User: The target is an SCP domain-containing protein from Cochliobolus heterostrophus: MEMKTLTHKRQLELNAMDTVTASKGVMIHKLNPGTFGQVLAPGDTTNFEHVFVGGWLCEKPETPGLDGVCQRESDGWDYRGQTGHAEILMSKDFSEIGCAHSTGIWCCDLA

The starting binder is a nanobody, numbered sequentially: EVQLVESGGGLVQAGGSLRLSCVASGIGSDMFLSAWYRQPPGNERDWVATIIVFFILYADSVKGRFTVSRDNAKNTLYLQMNSLEPEDTATYYCWDFRSEIWGQGTLVTVSS

This is the structural model for those sequences.
């Protein structure tokens, strides 16, 4: 799998923060101007990489390059047959990302 | 037990380059070196760059100047720092997200 670089953008971070604060502890999407993709998952501030990998990427554990990481990182996640978060993160249409956390929810906005 | 050891820091002139290394070792460890952070003197620890599986993320302040990479065979995380500025002066730490431990840090001082 080719390495994918995502550049942090403050506007996307601000959009993500607005989403998690407006949701008031419920995972509800809100696409502010400049955001073209959005992923949400529960998690605390100390486990972002576990949310990124286990909560989102491991929806599609067969993806080349994950190399068995999901054998452990999927523990505790219930995907309910969804793959949309992994698809958004892997989309070649996006090169920018901004993430925020509030009230037990991580959100990343992409463009 | 897991240990992370950063190296490669030092004194460098503005505009210069340094390459930092972080070596992970430990018996039976479940390792995933994932990130670099830095702590400027008298300030809080700031995120610099993350490499997770096949994704690379950079803080805005270092994009285009810093490059993170990882050698899984050597359990080593690298940070190539180019076009260094005095504002890059900090102690640089690596992070292993699975064991949730920090390295001891390596000091980078960029003189004007």
């Amino acid at each position: 799998m080719e390495m994918k670089t995502l550049t942090h953008k403050r506007q996307l971070e601000l959009n993500a923060m607005d989403t998690v604060t407006a949701s008031k502890g419920v995972m509800i999407h809100k696409l502010n101007p400049g955001t073209f993709g959005q992923v949400l998952a529960p998690g605390d501030t100390t486990n972002f990489e576990h949310v990124f990998v286990g909560g989102w990427l491991c929806e599609k554990p067969e993806t080349p390059g994950l190399d068995g990481v999901c054998q452990r990182e999927s523990d505790g996640w219930d995907y309910r047959g969804q793959t949309g978060h992994a698809e958004i993160l892997m989309s070649k249409d996006f090169s920018e990302i901004g993430c925020a956390h509030s009230t037990g929810i991580w959100c990343c906005d992409l463009a | 037990e897991v240990q992370l050891v950063e190296s490669g820091g030092g004194l460098v002139q503005a505009g210069g380059s340094l390459r930092l290394s972080c070596v992970a070792s430990g018996i039976g460890s479940d390792m995933f070196l994932s990130a670099w952070y830095r702590q400027p003197p008298g300030n809080e620890r700031d995120w610099v760059a993350t490499i997770i599986v096949f994704f690379i993320l950079y803080a805005d302040s270092v994009k285009g100047r810093f490059t993170v990479s990882r050698d899984n065979a050597k359990n080593t995380l690298y940070l190539q720092m180019n076009s260094l500025e005095p504002e890059d002066t900090a102690t640089y730490y690596c992070w292993d997200f699975r064991s949730e431990i920090w390295g001891q840090g390596t000091l980078v001082t960029v003189s004007s």

How does it sit?

Advisor: Its CDR2 pairs backbone to backbone with the target strand at K4, L6 and H8, while binder F54 and F55 rest against hydrophobic side chains nearby. CDR1 and CDR3 reach the target helices carrying E49, R72 and E73. All structures and outcomes here are computed, with no experiment to confirm them.

User: In CDR2, I56 touches target M3 and pairs with the strand, while binder L57 touches target I97. What is the expected binding outcome of I56D+L57I?

Advisor: Probably improved binding, so this becomes the parent. D56 keeps the pairing and adds hydrogen bonds to target T5, I57 meets target L6, and binder D60 gains a salt bridge to target K9. A better fit along the strand may explain it, though neither replacement is tested alone.

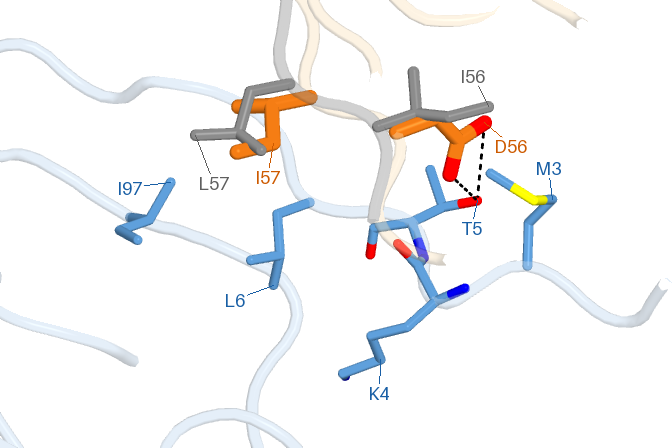
I56D+L57I beside target M3, T5, L6 and I97, with old side chains gray, new ones orange and target residues blue. These views use one predicted model apiece and draw its polar contacts as dashes; the text counts only contacts that most of the models share.

User: I57 rests on target L6, and Y58 on target T5 while pairing with L6 and H8. Does I57L+Y58S hurt binding?

Advisor: Yes, it is predicted to hurt. The pose shifts, binder L57 meets target V69, and S58 has no lasting contact. Lost strand pairing may be the cost.

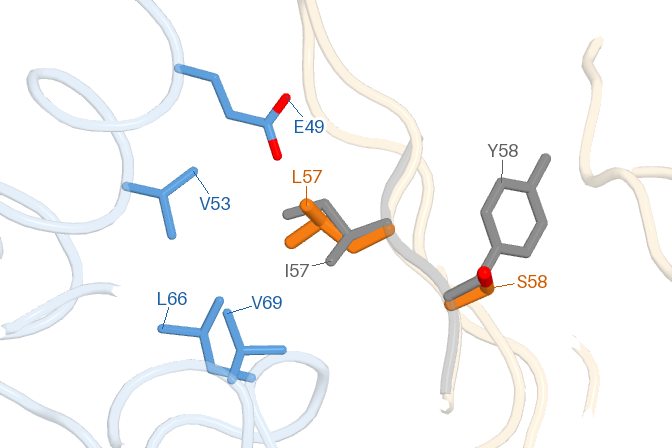
I57L+Y58S near target E49 and V69, with the parent overlaid.

User: I52 touches target F52, and CDR3's R98 lies near the similarly charged target R72. Is I52L+R98F an improvement over the parent?

Advisor: No, a predicted step backward. L52 touches target E49 and F52, while F98 finds no partner. Removing the repulsion is apparently not enough, perhaps because an aromatic ring suits this charged patch poorly.

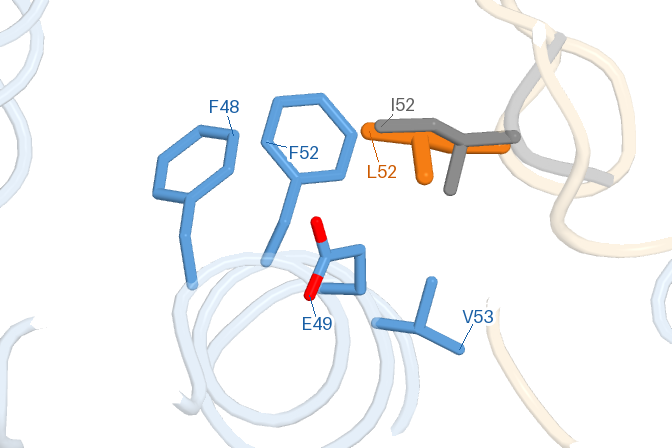
I52L beside target F48, E49 and F52.

User: With I52 on target F52 and D56 bonded to target T5, is I52N+D56H likely to hurt the interaction?

Advisor: Yes, it likely hurts badly. No reliable pose emerges. Polar asparagine may be a poor partner for an aromatic ring, but the histidine could also be responsible.

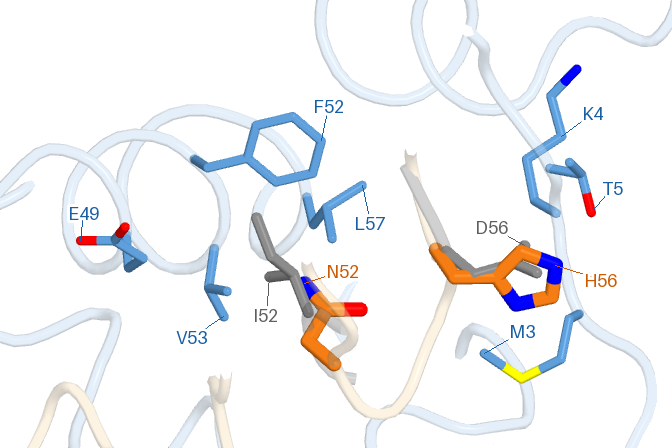
I52N+D56H overlaid on the parent's pose, near target T5 and F52.

User: F55 lies among target L6, F52, L57 and M90, Y58 follows the strand, and F97 touches target E49. Say what F55R+Y58A+F97Y does to the interaction.

Advisor: It is predicted to loosen it greatly, leaving the binder's placement uncertain. Burying arginine's charge among hydrophobic residues is one plausible cause.

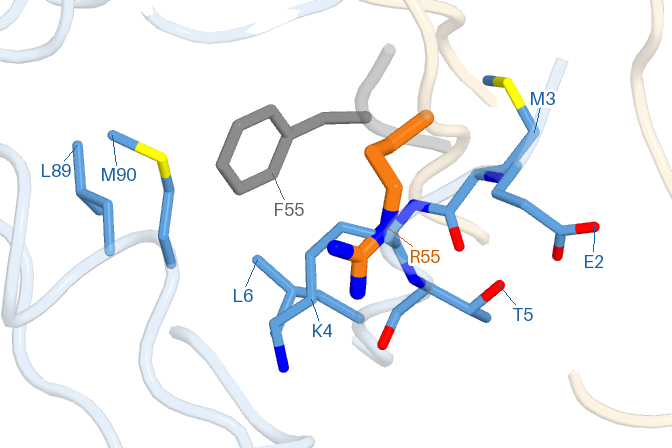
F55R overlaid on the parent's pose, near target L6, L89 and M90.

User: Y58 touches target T5, and F97 target E49. What should we expect from Y58F+F97L?

Advisor: Probably diminished binding. The binder sits differently, with F58 off the strand and L97 against target M90. The contacts don't show why such mild replacements move it.

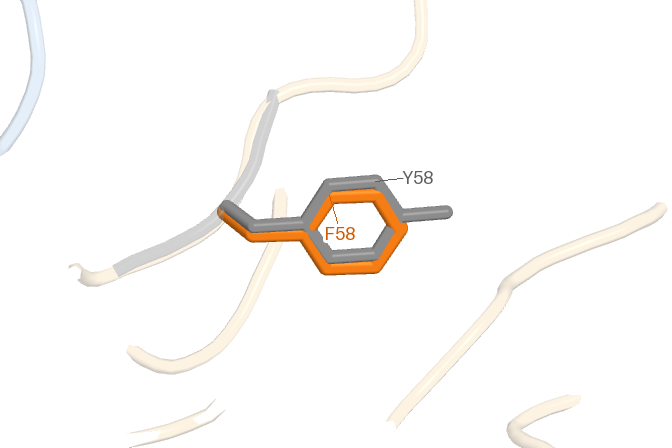
Y58F with the parent overlaid and no target residue close enough to draw.

User: Does I57V+Y58F+F97Y hurt, given that the old residues touch target L6, T5 and E49 respectively?

Advisor: Yes, the predicted loss is large. In a changed pose, V57 meets target V69, Y97 meets target T63 and M90, and F58 loses the strand pairing, which probably matters.

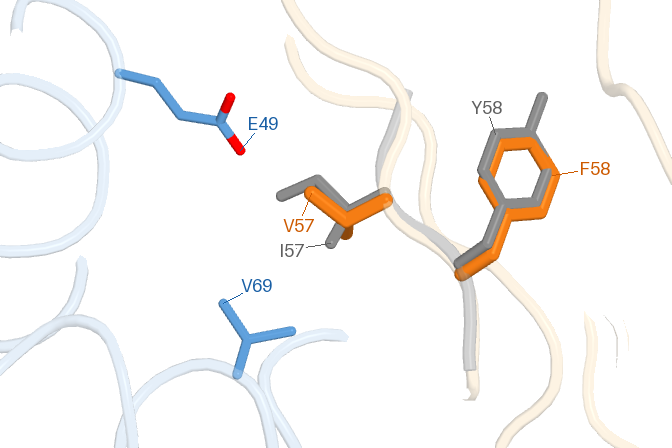
I57V+Y58F near target E49 and V69, with the parent overlaid.

User: I57 contacts target L6, and R98 neighbours target R72. Does I57T+R98I improve on the parent?

Advisor: No, it is a large predicted step backward, with no dependable pose. Threonine may be too polar beside target L6, or isoleucine too greasy beside the charged helix.

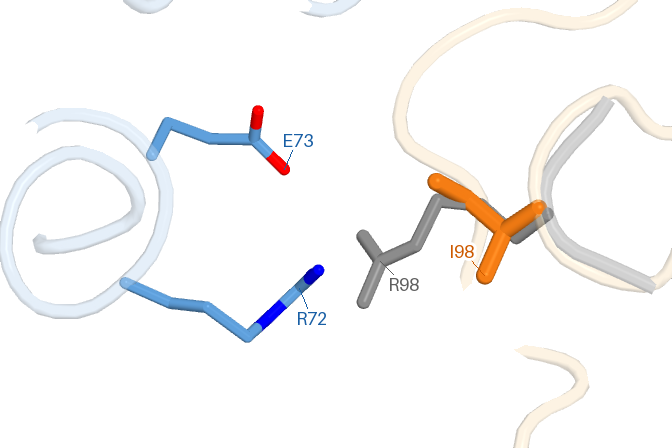
R98I overlaid on the parent's pose, near target R72 and E73.

User: I52 sits against target F52, and F97 against target E49. Is I52L+F97Y likely to hurt?

Advisor: Yes, probably severely. The binder reorients, putting L52 on target L57 and Y97 on target T63 and M90. Either replacement could be what dislodges it.

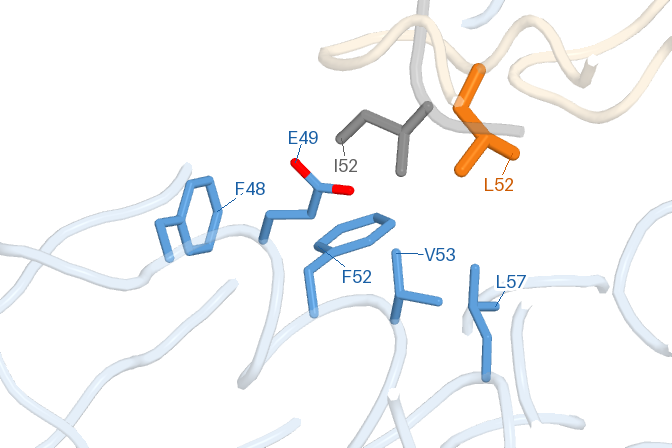
I52L beside target F52 and L57.

User: Starting from those same contacts, say what I52L+F97N does.

Advisor: The modelled interaction loosens sharply. The pose changes, L52 touches target F52 and L57, and N97 only grazes target M90. Every trial containing I52L fares worse, suggesting isoleucine's shape matters, though it is never changed alone.

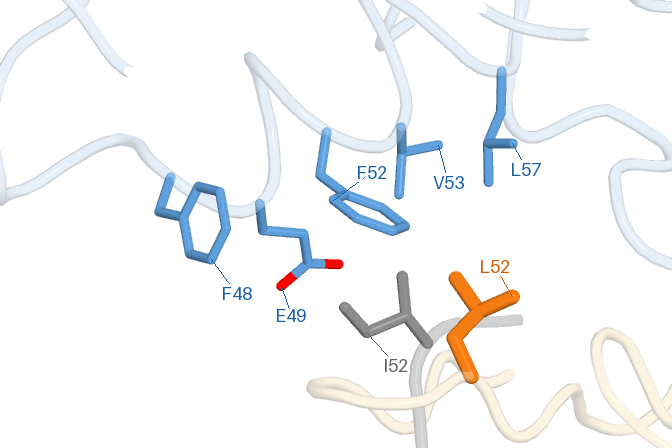
I52L among target F48, F52 and L57.

User: CDR1's F32 touches target V69, and D56 hydrogen-bonds to target T5. What is the expected outcome of F32Y+D56L?

Advisor: Probably improved binding, making this the parent. L56 retains the backbone pairing and lies against target M3 and T5, so aspartate's extra hydrogen bonds appear dispensable. Y32 has no stable contact, but binder S34 and I52 regain target E49, which may contribute.

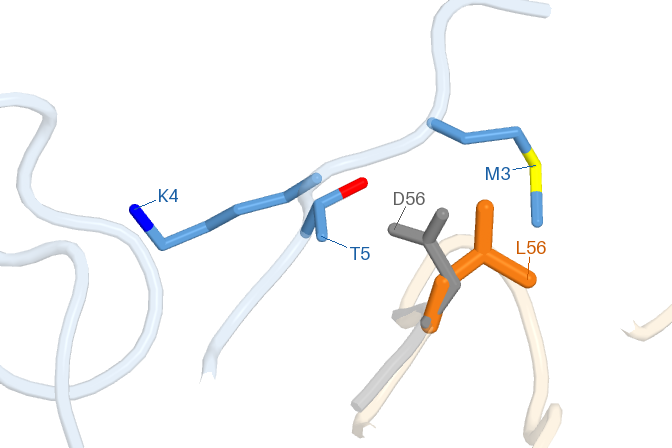
D56L beside target M3, K4 and T5.

User: F55 occupies the hydrophobic patch, Y58 touches target T5, and F97 now contacts target E49, H50 and E73. Does F55V+Y58K+F97E hurt?

Advisor: No, it is predicted to help, and all three carry forward. V55 touches only target F52, and K58 preserves the backbone pairing. E97 hydrogen-bonds to the backbone of target F48 and E49, while binder L33 gains contact with both. Acidic side chains often cap the start of a helix this way, which may outweigh repulsion from E49, but the three effects cannot be separated.

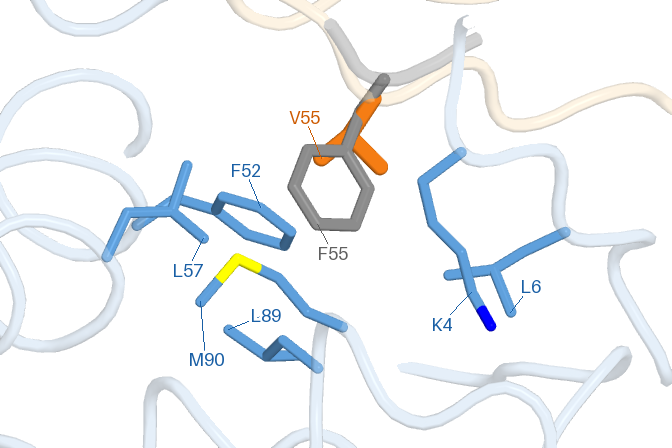
F55V among target L6, F52, L57 and M90.

User: F54 nestles among target M1, L57, T63, G65, L66 and M90, and K58 pairs with the strand. Is F54G+K58Y an improvement?

Advisor: No, a major predicted setback. Both positions keep their backbone bonds, and Y58 touches target T5, but glycine leaves the pocket empty. Since earlier parents carry Y58, the missing ring is the likelier cause.

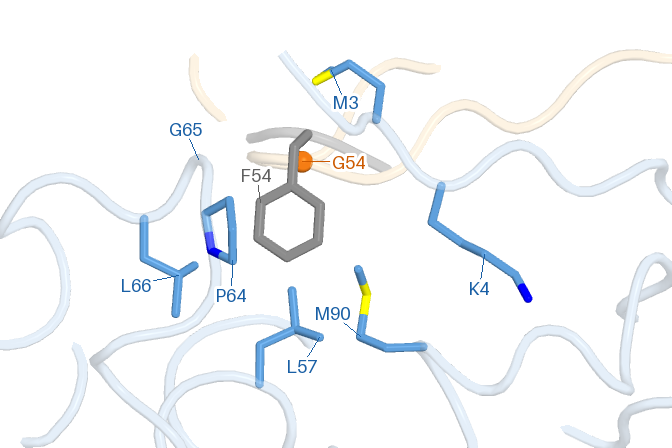
F54G near target L57, G65, L66 and M90.

User: With F54 in that pocket and I57 now on target I97, would F54L+I57F hurt?

Advisor: Yes, it likely hurts considerably. L54 reaches only target L66 and M90. F57 adds target L6 and F52, but binder D30 loses its salt bridge to target R72. Leucine probably underfills the pocket, although the bulkier F57 may also interfere.

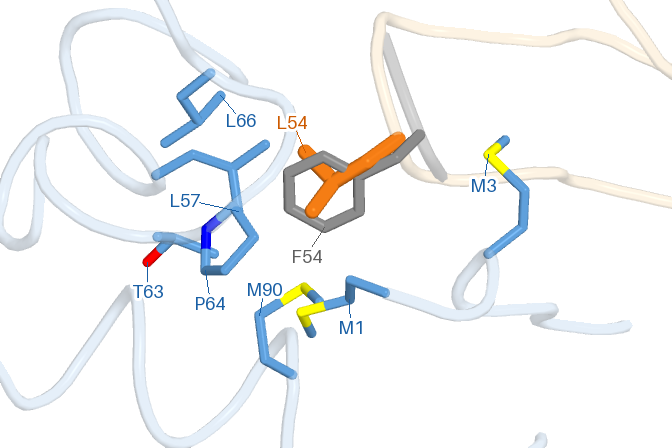
F54L near target L57, L66 and M90.

User: D30 forms that salt bridge, Y32 now touches target E49, V69 and E73, and I51 touches target M3. Say what D30K+Y32W+I51M does.

Advisor: Nothing notable; the predicted interaction holds, and the parent stays. K30 loses the bridge, W32 keeps target E49 and V69, and M51 keeps target M3. The bridge seems expendable, unless the other replacements compensate.

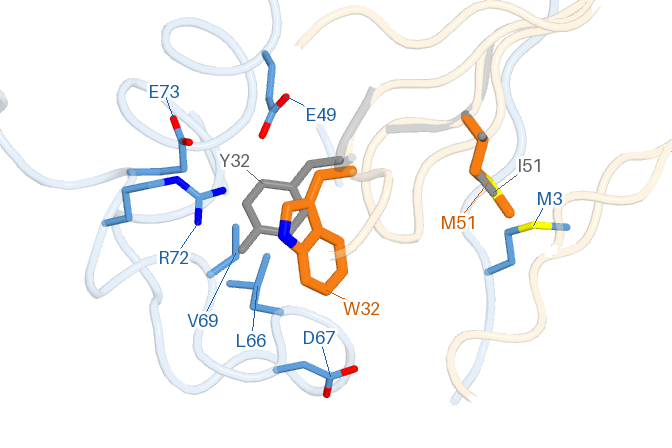
Y32W+I51M near target M3, E49 and V69.

User: Y32 rests on the helices, L56 on target T5, and R98 now forms salt bridges with target E49 and E73. What is the expected outcome of Y32N+L56F+R98G?

Advisor: Probably much diminished binding. F56 maintains the strand contacts, but N32 merely brushes the target and G98 loses both bridges. A weaker hold on the helices is the likely reason.

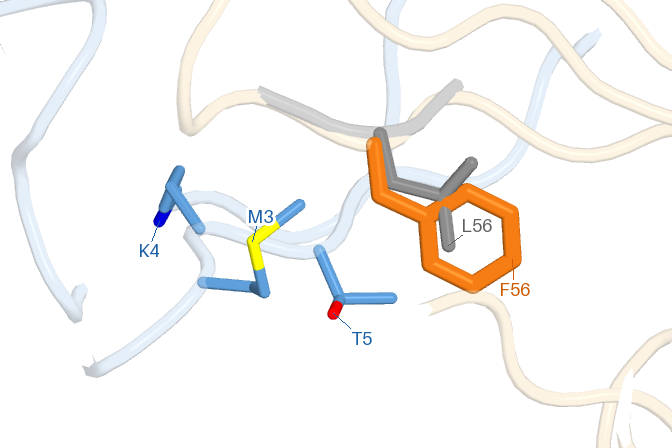
L56F beside target M3, K4 and T5.

User: Which design is best overall, and what does this target want?

Advisor: The best carries F32Y+F55V+I56L+L57I+Y58K+F97E relative to the start. It is predicted to bind far better, with a confidently modelled interface: EVQLVESGGGLVQAGGSLRLSCVASGIGSDMYLSAWYRQPPGNERDWVATIIVFVLIKADSVKGRFTVSRDNAKNTLYLQMNSLEPEDTATYYCWDERSEIWGQGTLVTVSS

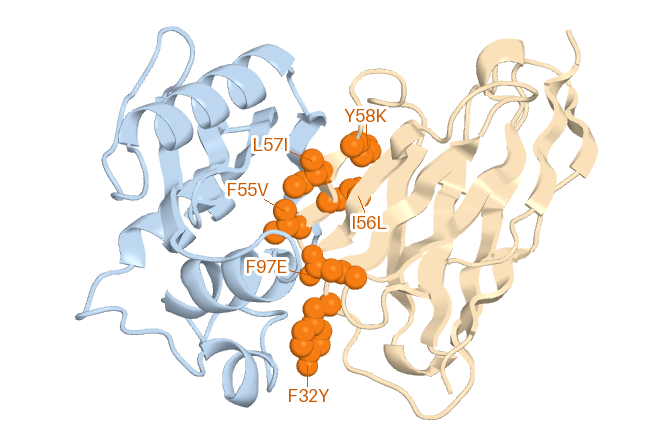
The final complex, with the target pale blue, the binder pale orange and changed side chains as orange spheres.

The predictions favor CDR2 backbone pairing with target K4, L6 and H8, through binder positions 54, 56 and 58. Beside that strand, they favor phenylalanine at 54 to fill the hydrophobic pocket and isoleucine at 52 and 57. Valine suffices at 55, and leucine at 56 and lysine at 58 fit well.

Against the target's helices, they favor an aromatic residue at binder position 32, glutamate at 97 to accept backbone hydrogen bonds, and arginine at 98 for target E49 and E73.

Because replacements come in groups, each preference is an inference. The predictions argue against shrinking binder F54, putting polar or charged side chains at 52, 55 or 57, removing R98, or disturbing the strand pairing.